The target is a DUF3892 domain-containing protein from Bacillota.

Target sequence: MADYYIHAVNQEKDVIKKVKTCTSYTSSGPGYSTEKTRTSVELDIDIFKKTIYTIYKNSNGNWTLGAKVITEKVDGKTYIKTEANGKKCDNLDNIEQY

Starting nanobody, numbered sequentially along the chain: EVQLVESGGGLVQPGGSLRLSCAASGRPLSTYSVGWFRQAPGQEREFVALIHRGGGKTDYSDSAKGRFTISRDNAKNTVYLQMNSLKPEDTGVYFCAAYDNSLALFAYWGQGTQVTVSS

This is the structural model for those sequences.
């Protein structure tokens, strides 16, 4: 079970600035939403060992569980990404941009 | 709920030392994980050091390891950052913050103290 879910991202170019999170969701959408900075998400994963997943609205209009959110260091830089998406930049797949 | 005030910043030469203080009121800091962050002009705020609630476990950024030490004095309700071997790249405003575990975020922040490392 995840500690929280990321359901939206504020991303400029290849850099995630901040995200919207919730601790619960239904097929109708995220519950109460809180904004977190990129740095806060990094610390939650690396220091506080939180388990974080994305959620997204599928083609049927239902909110569903996405992929685990991880950090990855490439050439001395740390990126926030979904597990196994192969990107070498910040990338949370198809979640909503805001 | 908890109010934080940083102090101890100043101008120091490269290689010098400073001790920053994060004094709290309202609640015991021992009940929070407390972190130090810094921000240079035009840069994003970056993590420096953390002291965990309960046991005093610590974590450091790569740039802080071996040079900085975070500590807690429960009797004074204060968290310290001892900074040794300071470099010009350590220049910035240093903030302390308390982590709210139920919200999974640093919810309480001080206003910051300036550290300038320069000849």
């Amino acid at each position: 079970m995840a500690d929280y879910y990321i359901h939206a991202v504020n991303q400029e170019k290849d850099v995630i600035k901040k995200v919207k999170t919730c601790t619960s969701y239904t097929s109708s959408g995220p519950g109460y939403s809180t904004e977190k900075t990129r740095t806060s998400v990094e610390l939650d994963i690396d220091i506080f060992k939180k388990t974080i997943y994305t959620i997204y609205k599928n083609s049927n209009g239902n909110w569903t569980l996405g992929a685990k959110v991880i950090t990855e260091k490439v050439d001395g830089k740390t990126y926030i990404k979904t597990e196994a998406n192969g990107k070498k930049c910040d990338n949370l797949d198809n979640i909503e941009q805001y | 709920e908890v109010q934080l005030v940083e102090s101890g910043g100043g101008l120091v030469q490269p290689g010098g030392s400073l001790r920053l203080s994060c004094a709290a009121s309202g609640r015991p800091l021992s009940t929070y994980s407390v972190g130090w962050f810094r921000q240079a002009p035009g840069q994003e705020r970056e993590f420096v050091a953390l002291i965990h609630r309960g046991g005093g476990k610590t974590d450091y950024s790569d740039s802080a390891k071996g040079r900085f030490t975070i500590s807690r004095d429960n009797a004074k309700n204060t968290v310290y950052l001892q900074m040794n071997s300071l470099k010009p790249e350590d220049t910035g405003v240093y903030f302390c913050a308390a982590y709210d575990n139920s919200l999974a975020l640093f919810a309480y922040w001080g206003q910051g103290t300036q550290v300038t490392v320069s000849s």

All structures and binding effects described here come from prediction rather than measurement.

The first mutant combines S102L and L105N in CDR3, and it is favored by the calculation. The binder's Leu105 only grazes target Thr34, Lys36 and Ser40, whereas Asn105 hydrogen bonds to Ser40. Position 102 has no lasting contact in either form, and binder Asn101 loses its hydrogen bond to target Lys50. An amide plausibly suits this polar patch, although the pair does not separate the two effects. This mutant becomes the incumbent, the best design so far and the base for further mutation.

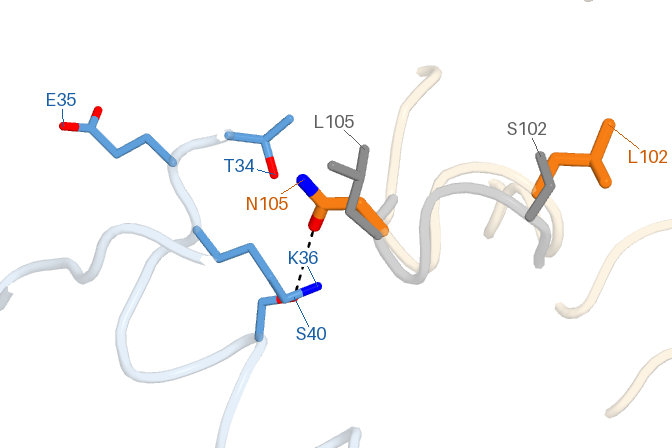
L105N and S102L are shown with target Thr34, Glu35, Lys36 and Ser40, with old side chains in gray, new ones in orange and target residues in blue. Only one of the repeated predictions is pictured each time, with dashes for its possible hydrogen bonds; the discussion ignores those that don't recur across predictions.

H52N, in CDR2, gives a predicted loss and is dropped. The binder's His52 lightly brushes target Ile47 and Phe48, while the smaller Asn52 keeps no steady contact. Other contacts shift, and binder Lys57 comes close to the like-charged target Lys49. That repulsion and the missing ring may both contribute.

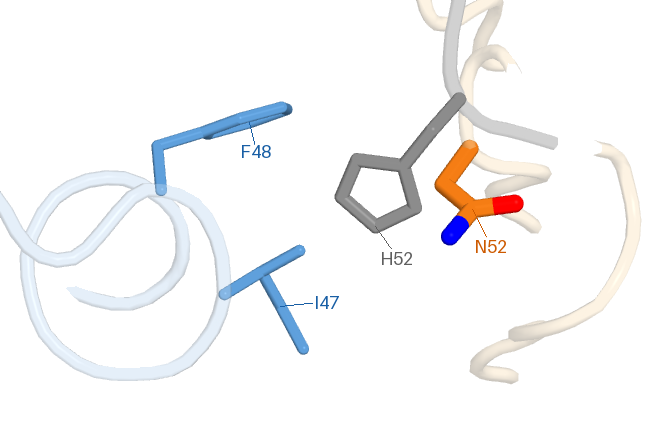
H52N is shown with target Ile47 and Phe48.

Pairing S33H in CDR1 with N105L is strongly disfavored by the calculation. The mutant cannot be placed reliably on the target, so its contacts are unknown. In the incumbent, binder Ser33 lies against target Phe48, where histidine may be too bulky, and Asn105 supplies a hydrogen bond that leucine cannot make. Neither mutation is kept.

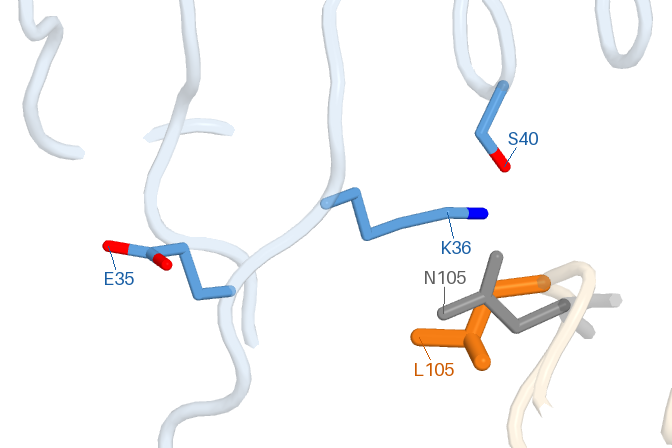
N105L is shown with target Glu35, Lys36 and Ser40.

With N105L alone, predicted binding is weaker. Leucine gives up the hydrogen bond to target Ser40 and again only skims the surface, which supports a role for Asn105 in the first gain. The loss is smaller than in the preceding mutant, suggesting that His33 added a penalty there. Asn105 stays.

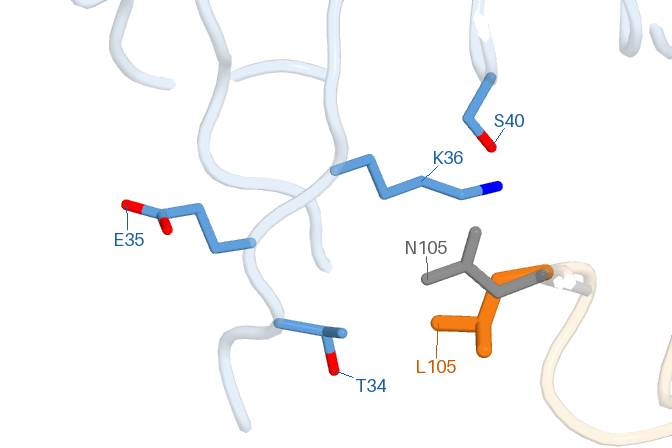
N105L is shown with target Thr34, Glu35, Lys36 and Ser40.

Y99G, in CDR3, brings a large predicted loss. The binder's Tyr99 hydrogen bonds to target Asp44 and rests its ring against target Phe48, and glycine does neither. Binder Leu103 picks up contacts with target Tyr4, Asp44 and Lys50, but the backbone hydrogen bond from binder Ala104 to target Lys36 disappears, as does some hydrophobic contact. Tyr99, which is retained, appears to anchor the loop.

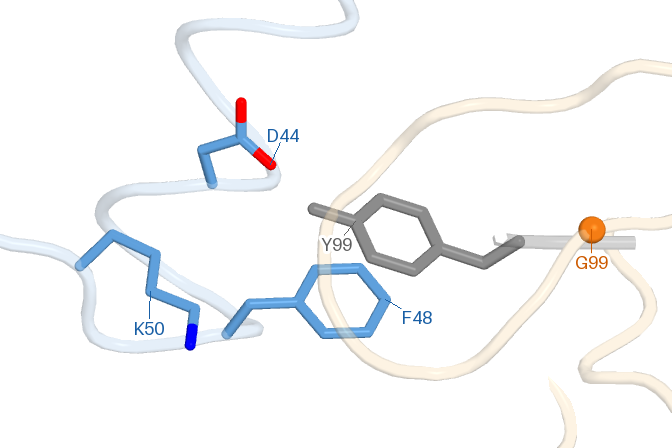
Y99G is shown with target Asp44, Phe48 and Lys50.

The CDR2 mutant L50F is expected to be a much weaker binder and is discarded. The binder's Leu50 nestles against target Phe48, but with phenylalanine no dependable complex emerges. As both side chains are hydrophobic, the likely problem is shape: a larger, rigid ring may not fit.

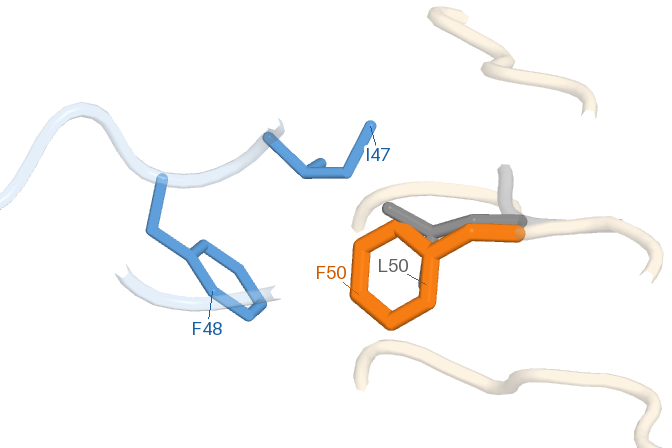
L50F is shown with target Ile47 and Phe48.

L50V together with Y99R is computed to be highly unfavorable, and the binding mode becomes uncertain. Both original residues touch target Phe48. Valine has less reach than leucine, and arginine, although it could in principle pair with target Asp44, replaces an aromatic ring with a charge. Either could be responsible, and the incumbent stands.

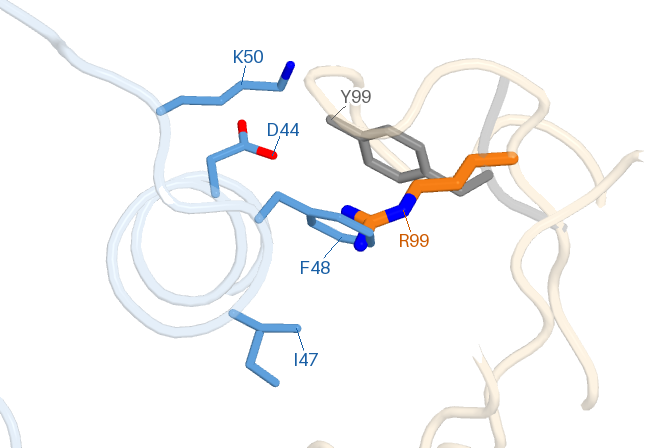
Y99R, overlaid on the incumbent's pose, is shown with target Asp44, Ile47, Phe48 and Lys50.

For D59N with Y99F, predicted binding is far weaker, again without a trustworthy placement. The binder's Asp59, in CDR2, lies against target Ile47, and asparagine removes its charge. Phenylalanine keeps the ring of Tyr99 but lacks the hydroxyl that bonds to target Asp44. That hydroxyl may matter, but this rejected pair cannot establish it.

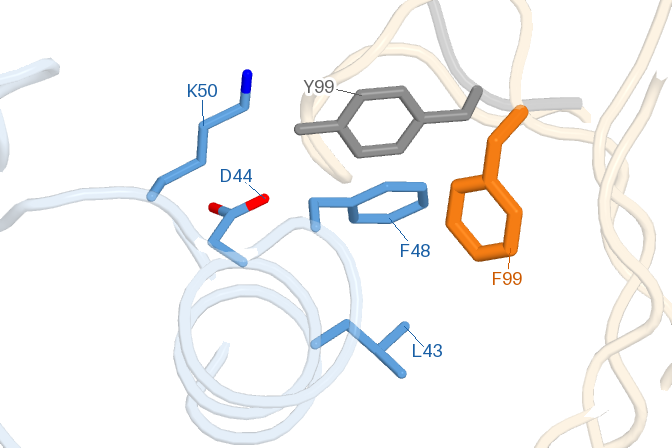
Y99F is shown with target Leu43, Asp44, Phe48 and Lys50.

A104K, in CDR3, leaves predicted binding essentially unchanged. The binder's Ala104 hydrogen bonds through its backbone to target Lys36. Lysine preserves this, adds a salt bridge and a hydrogen bond to the side chain and backbone of target Asp3, respectively, and lies along target Lys50. The cost of stripping water from a charge, next to another lysine, may cancel these additions. The incumbent keeps alanine.

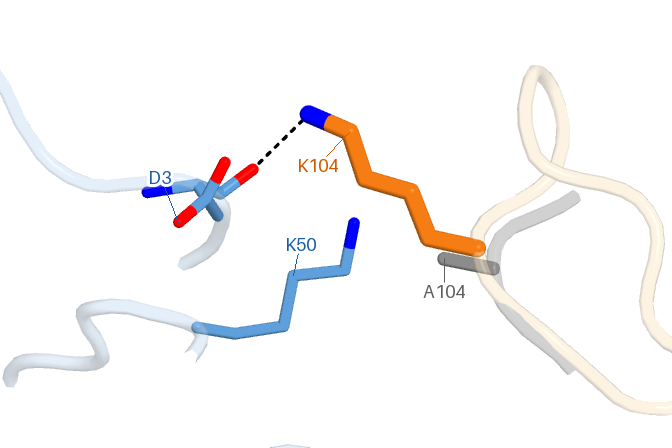
A104K is shown with target Asp3 and Lys50.

Combining H52F and Y99K produces a large predicted loss, with no reliable docking arrangement. Phenylalanine alters the binder's light contact with target Ile47 and Phe48, while lysine removes the ring and hydroxyl of Tyr99. The result fits a need for tyrosine but says little about Phe52 alone. Both mutations are set aside.

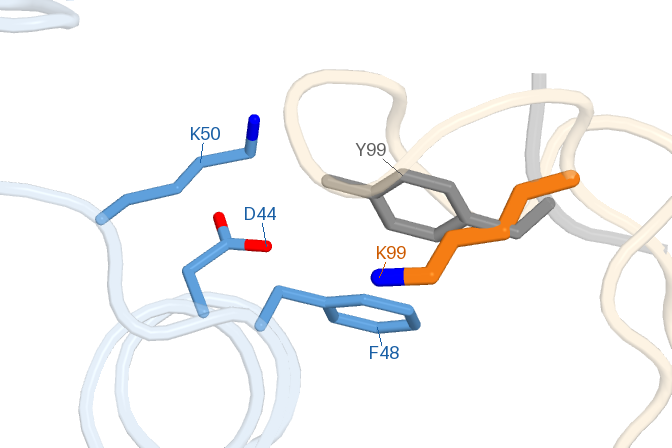
Y99K, overlaid on the incumbent's pose, is shown with target Asp44, Phe48 and Lys50.

Y99V on its own is heavily disfavored by the calculation and is not adopted. Its position on the target is unresolved. Short, branched valine cannot hydrogen bond to target Asp44 through its side chain and probably covers target Phe48 poorly, so hydrophobicity alone seems insufficient here.

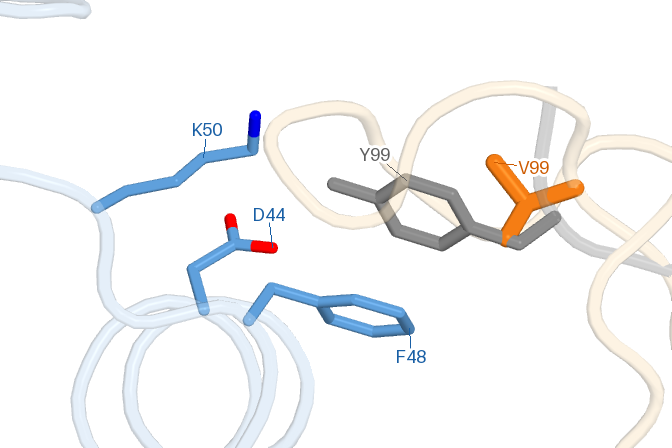
Y99V, overlaid on the incumbent's pose, is shown with target Asp44, Phe48 and Lys50.

A104D is computed to be about neutral, so the incumbent is unchanged. Aspartate keeps the backbone bond to target Lys36 and settles against target Lys50, forming a salt bridge. Either charge thus finds a partner from this position, yet neither helps, perhaps because exposed ion pairs barely repay the water they displace.

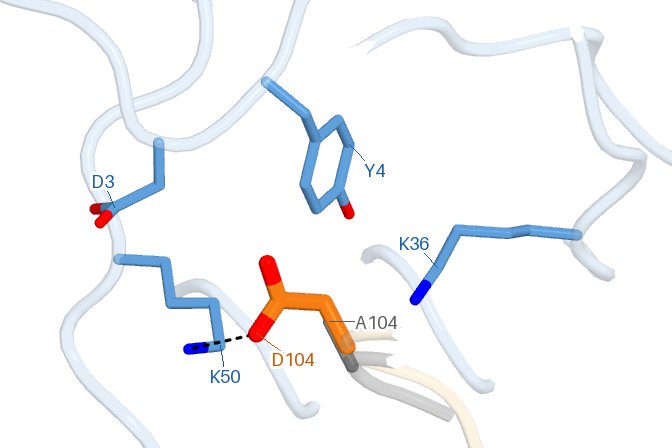
A104D is shown with target Asp3, Tyr4, Lys36 and Lys50.

The A104L mutant is expected to be a stronger binder. Leucine retains the backbone bond to target Lys36 and reaches the ring of target Tyr4, while binder Asn105 gains a hydrogen bond to Lys36. A larger, uncharged side chain may fill the space and settle the loop without the cost of burying a charge. This mutant is the new incumbent.

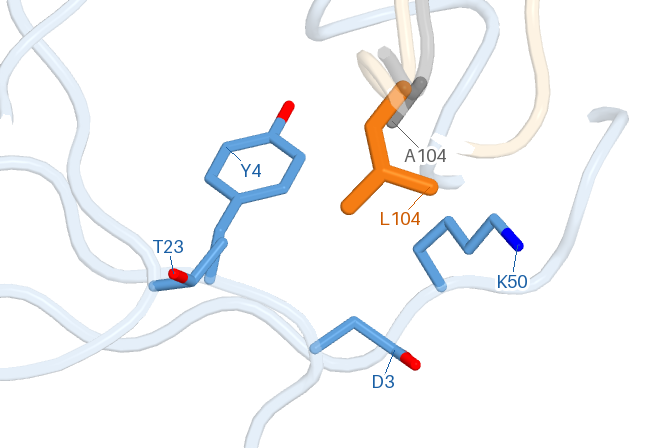
A104L is shown with target Asp3, Tyr4, Thr23 and Lys50.

P28T with L104Q yields a predicted gain, and both are carried forward. Binder position 28, in CDR1, has no persistent target contact before or after. Gln104 gives up leucine's contact with target Tyr4 but hydrogen bonds to the backbone of target Asp3 and to target Lys50, against which it also rests. The backbone bond to target Lys36 survives. A neutral amide, both donor and acceptor, plausibly suits this mixed-charge patch, though an indirect effect of Thr28 cannot be excluded.

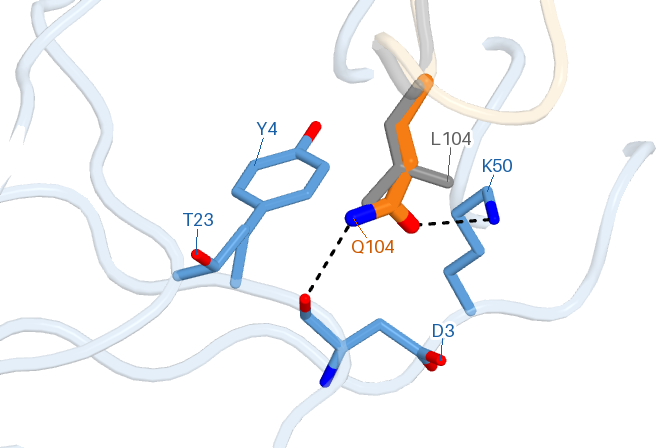
L104Q is shown with target Asp3, Tyr4, Thr23 and Lys50.

T31D plus N105L is computed to be unfavorable, and neither is retained. Binder position 31, in CDR1, makes no regular contact with either side chain. Leu105 trades asparagine's hydrogen bonds to target Lys36 and Ser40 for glancing contact, and a new backbone bond from binder Leu103 to Lys36 apparently fails to compensate. The loss agrees with that of N105L alone, leaving the effect of Asp31 unknown.

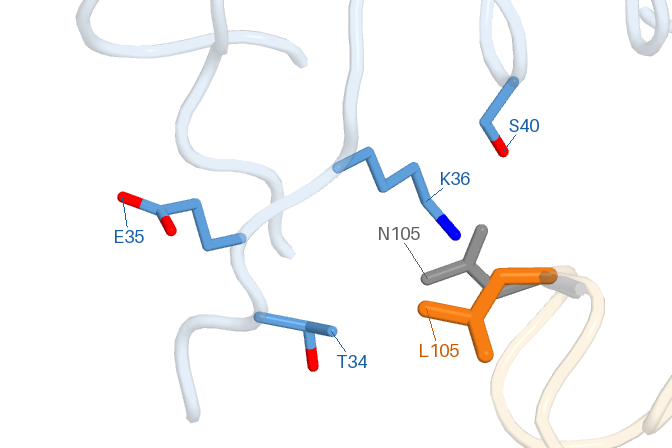
N105L is shown with target Thr34, Glu35, Lys36 and Ser40.

When L50F is joined by F106L in CDR3, predicted binding is much weaker and no credible complex forms. In the incumbent, binder Leu50 and Phe106 both meet target Phe48, and Phe106 also touches target Leu43. Since L50F alone caused a large loss, F106L cannot be judged, except that it offers no rescue. The pair is dropped.

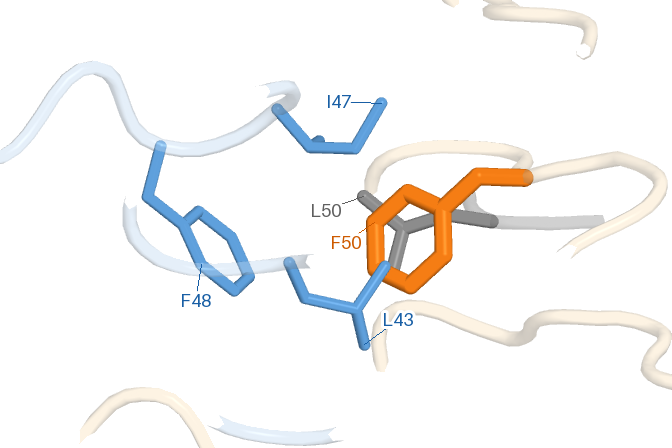
L50F is shown with target Leu43, Ile47 and Phe48.

Q104L with N105Q leads to a large predicted loss, and the incumbent holds. Leu104 keeps only the backbone bond to target Lys36, losing target Asp3 and Lys50. Gln105 makes just faint contact in place of asparagine's hydrogen bonds to target Lys36 and Ser40. Leu104 did well beside Asn105 earlier, which suggests that the longer amide at 105 is poorly positioned, though the mutations are not separated.

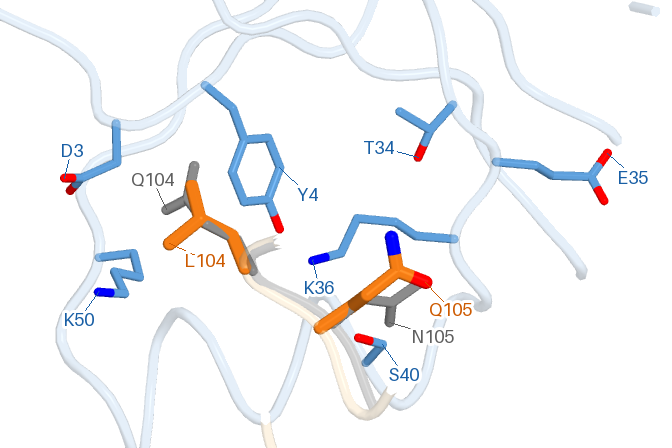
Q104L and N105Q are shown with target Asp3, Tyr4, Thr34, Glu35, Lys36, Ser40 and Lys50.

F106I is disfavored by the calculation and is not kept. The binder's Phe106 spans target Leu43 and Phe48. Isoleucine retains Leu43 and adds contact with target Thr39 and a backbone hydrogen bond to target Ser40, but it loses Phe48, and binder Gln104 loses its bond to target Asp3. New contacts appear elsewhere too, yet they seem not to replace the aromatic ring.

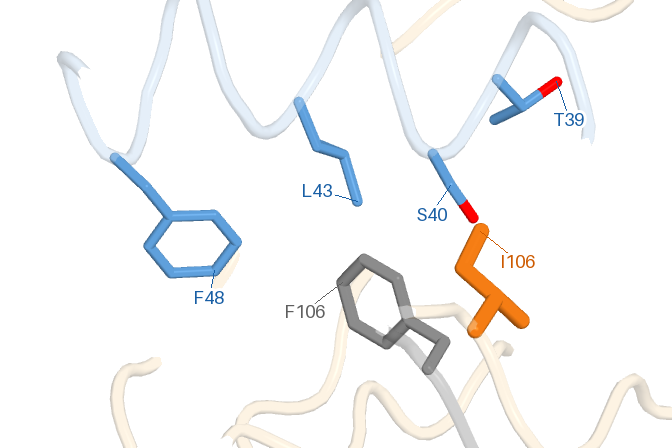
F106I is shown with target Thr39, Ser40, Leu43 and Phe48.

The best design overall carries P28T, S102L, A104Q and L105N. Its interface is confidently modelled, and it is expected to be a much stronger binder than the starting nanobody.

Final sequence: EVQLVESGGGLVQPGGSLRLSCAASGRTLSTYSVGWFRQAPGQEREFVALIHRGGGKTDYSDSAKGRFTISRDNAKNTVYLQMNSLKPEDTGVYFCAAYDNLLQNFAYWGQGTQVTVSS

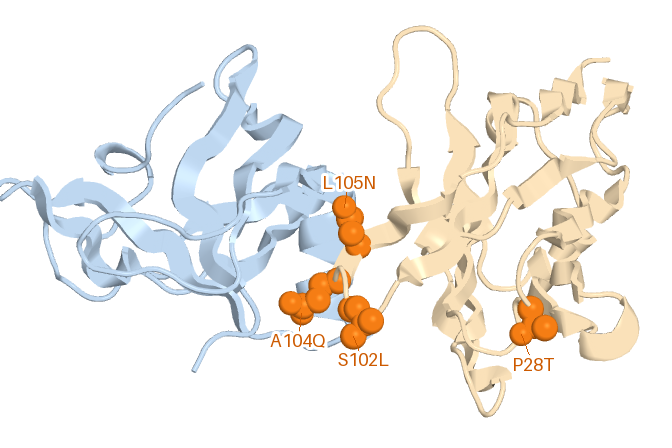
The whole final complex is shown with the target in pale blue, the binder in pale orange and side chains that differ from the start as orange spheres.

The predictions favor a binder that closely covers the target's helical patch of Leu43, Ile47 and Phe48. Binder Ser33, Leu50, His52, Tyr99 and Phe106 surround Phe48, while Phe37, Phe47 and Asp59 extend the contact over Leu43 and Ile47. Tyrosine is preferred at 99, where it also bonds to target Asp44, along with leucine at 50, histidine at 52 and an aromatic ring at 106. Framework Glu44 forms salt bridges with target Lys17 and Arg38, and framework Asp62 with target Lys73, although neither binder position was varied.

At the polar edge, the predictions favor uncharged side chains: asparagine at 105 for target Lys36 and Ser40, and at 104 either leucine against target Tyr4 or, in the best design, glutamine reaching target Asp3 and Lys50. A charge at 104 brings no predicted benefit. The changes to avoid are replacing Tyr99, adding bulk at 50 and probably at 33, shrinking 52 or 106, and putting leucine or probably glutamine at 105.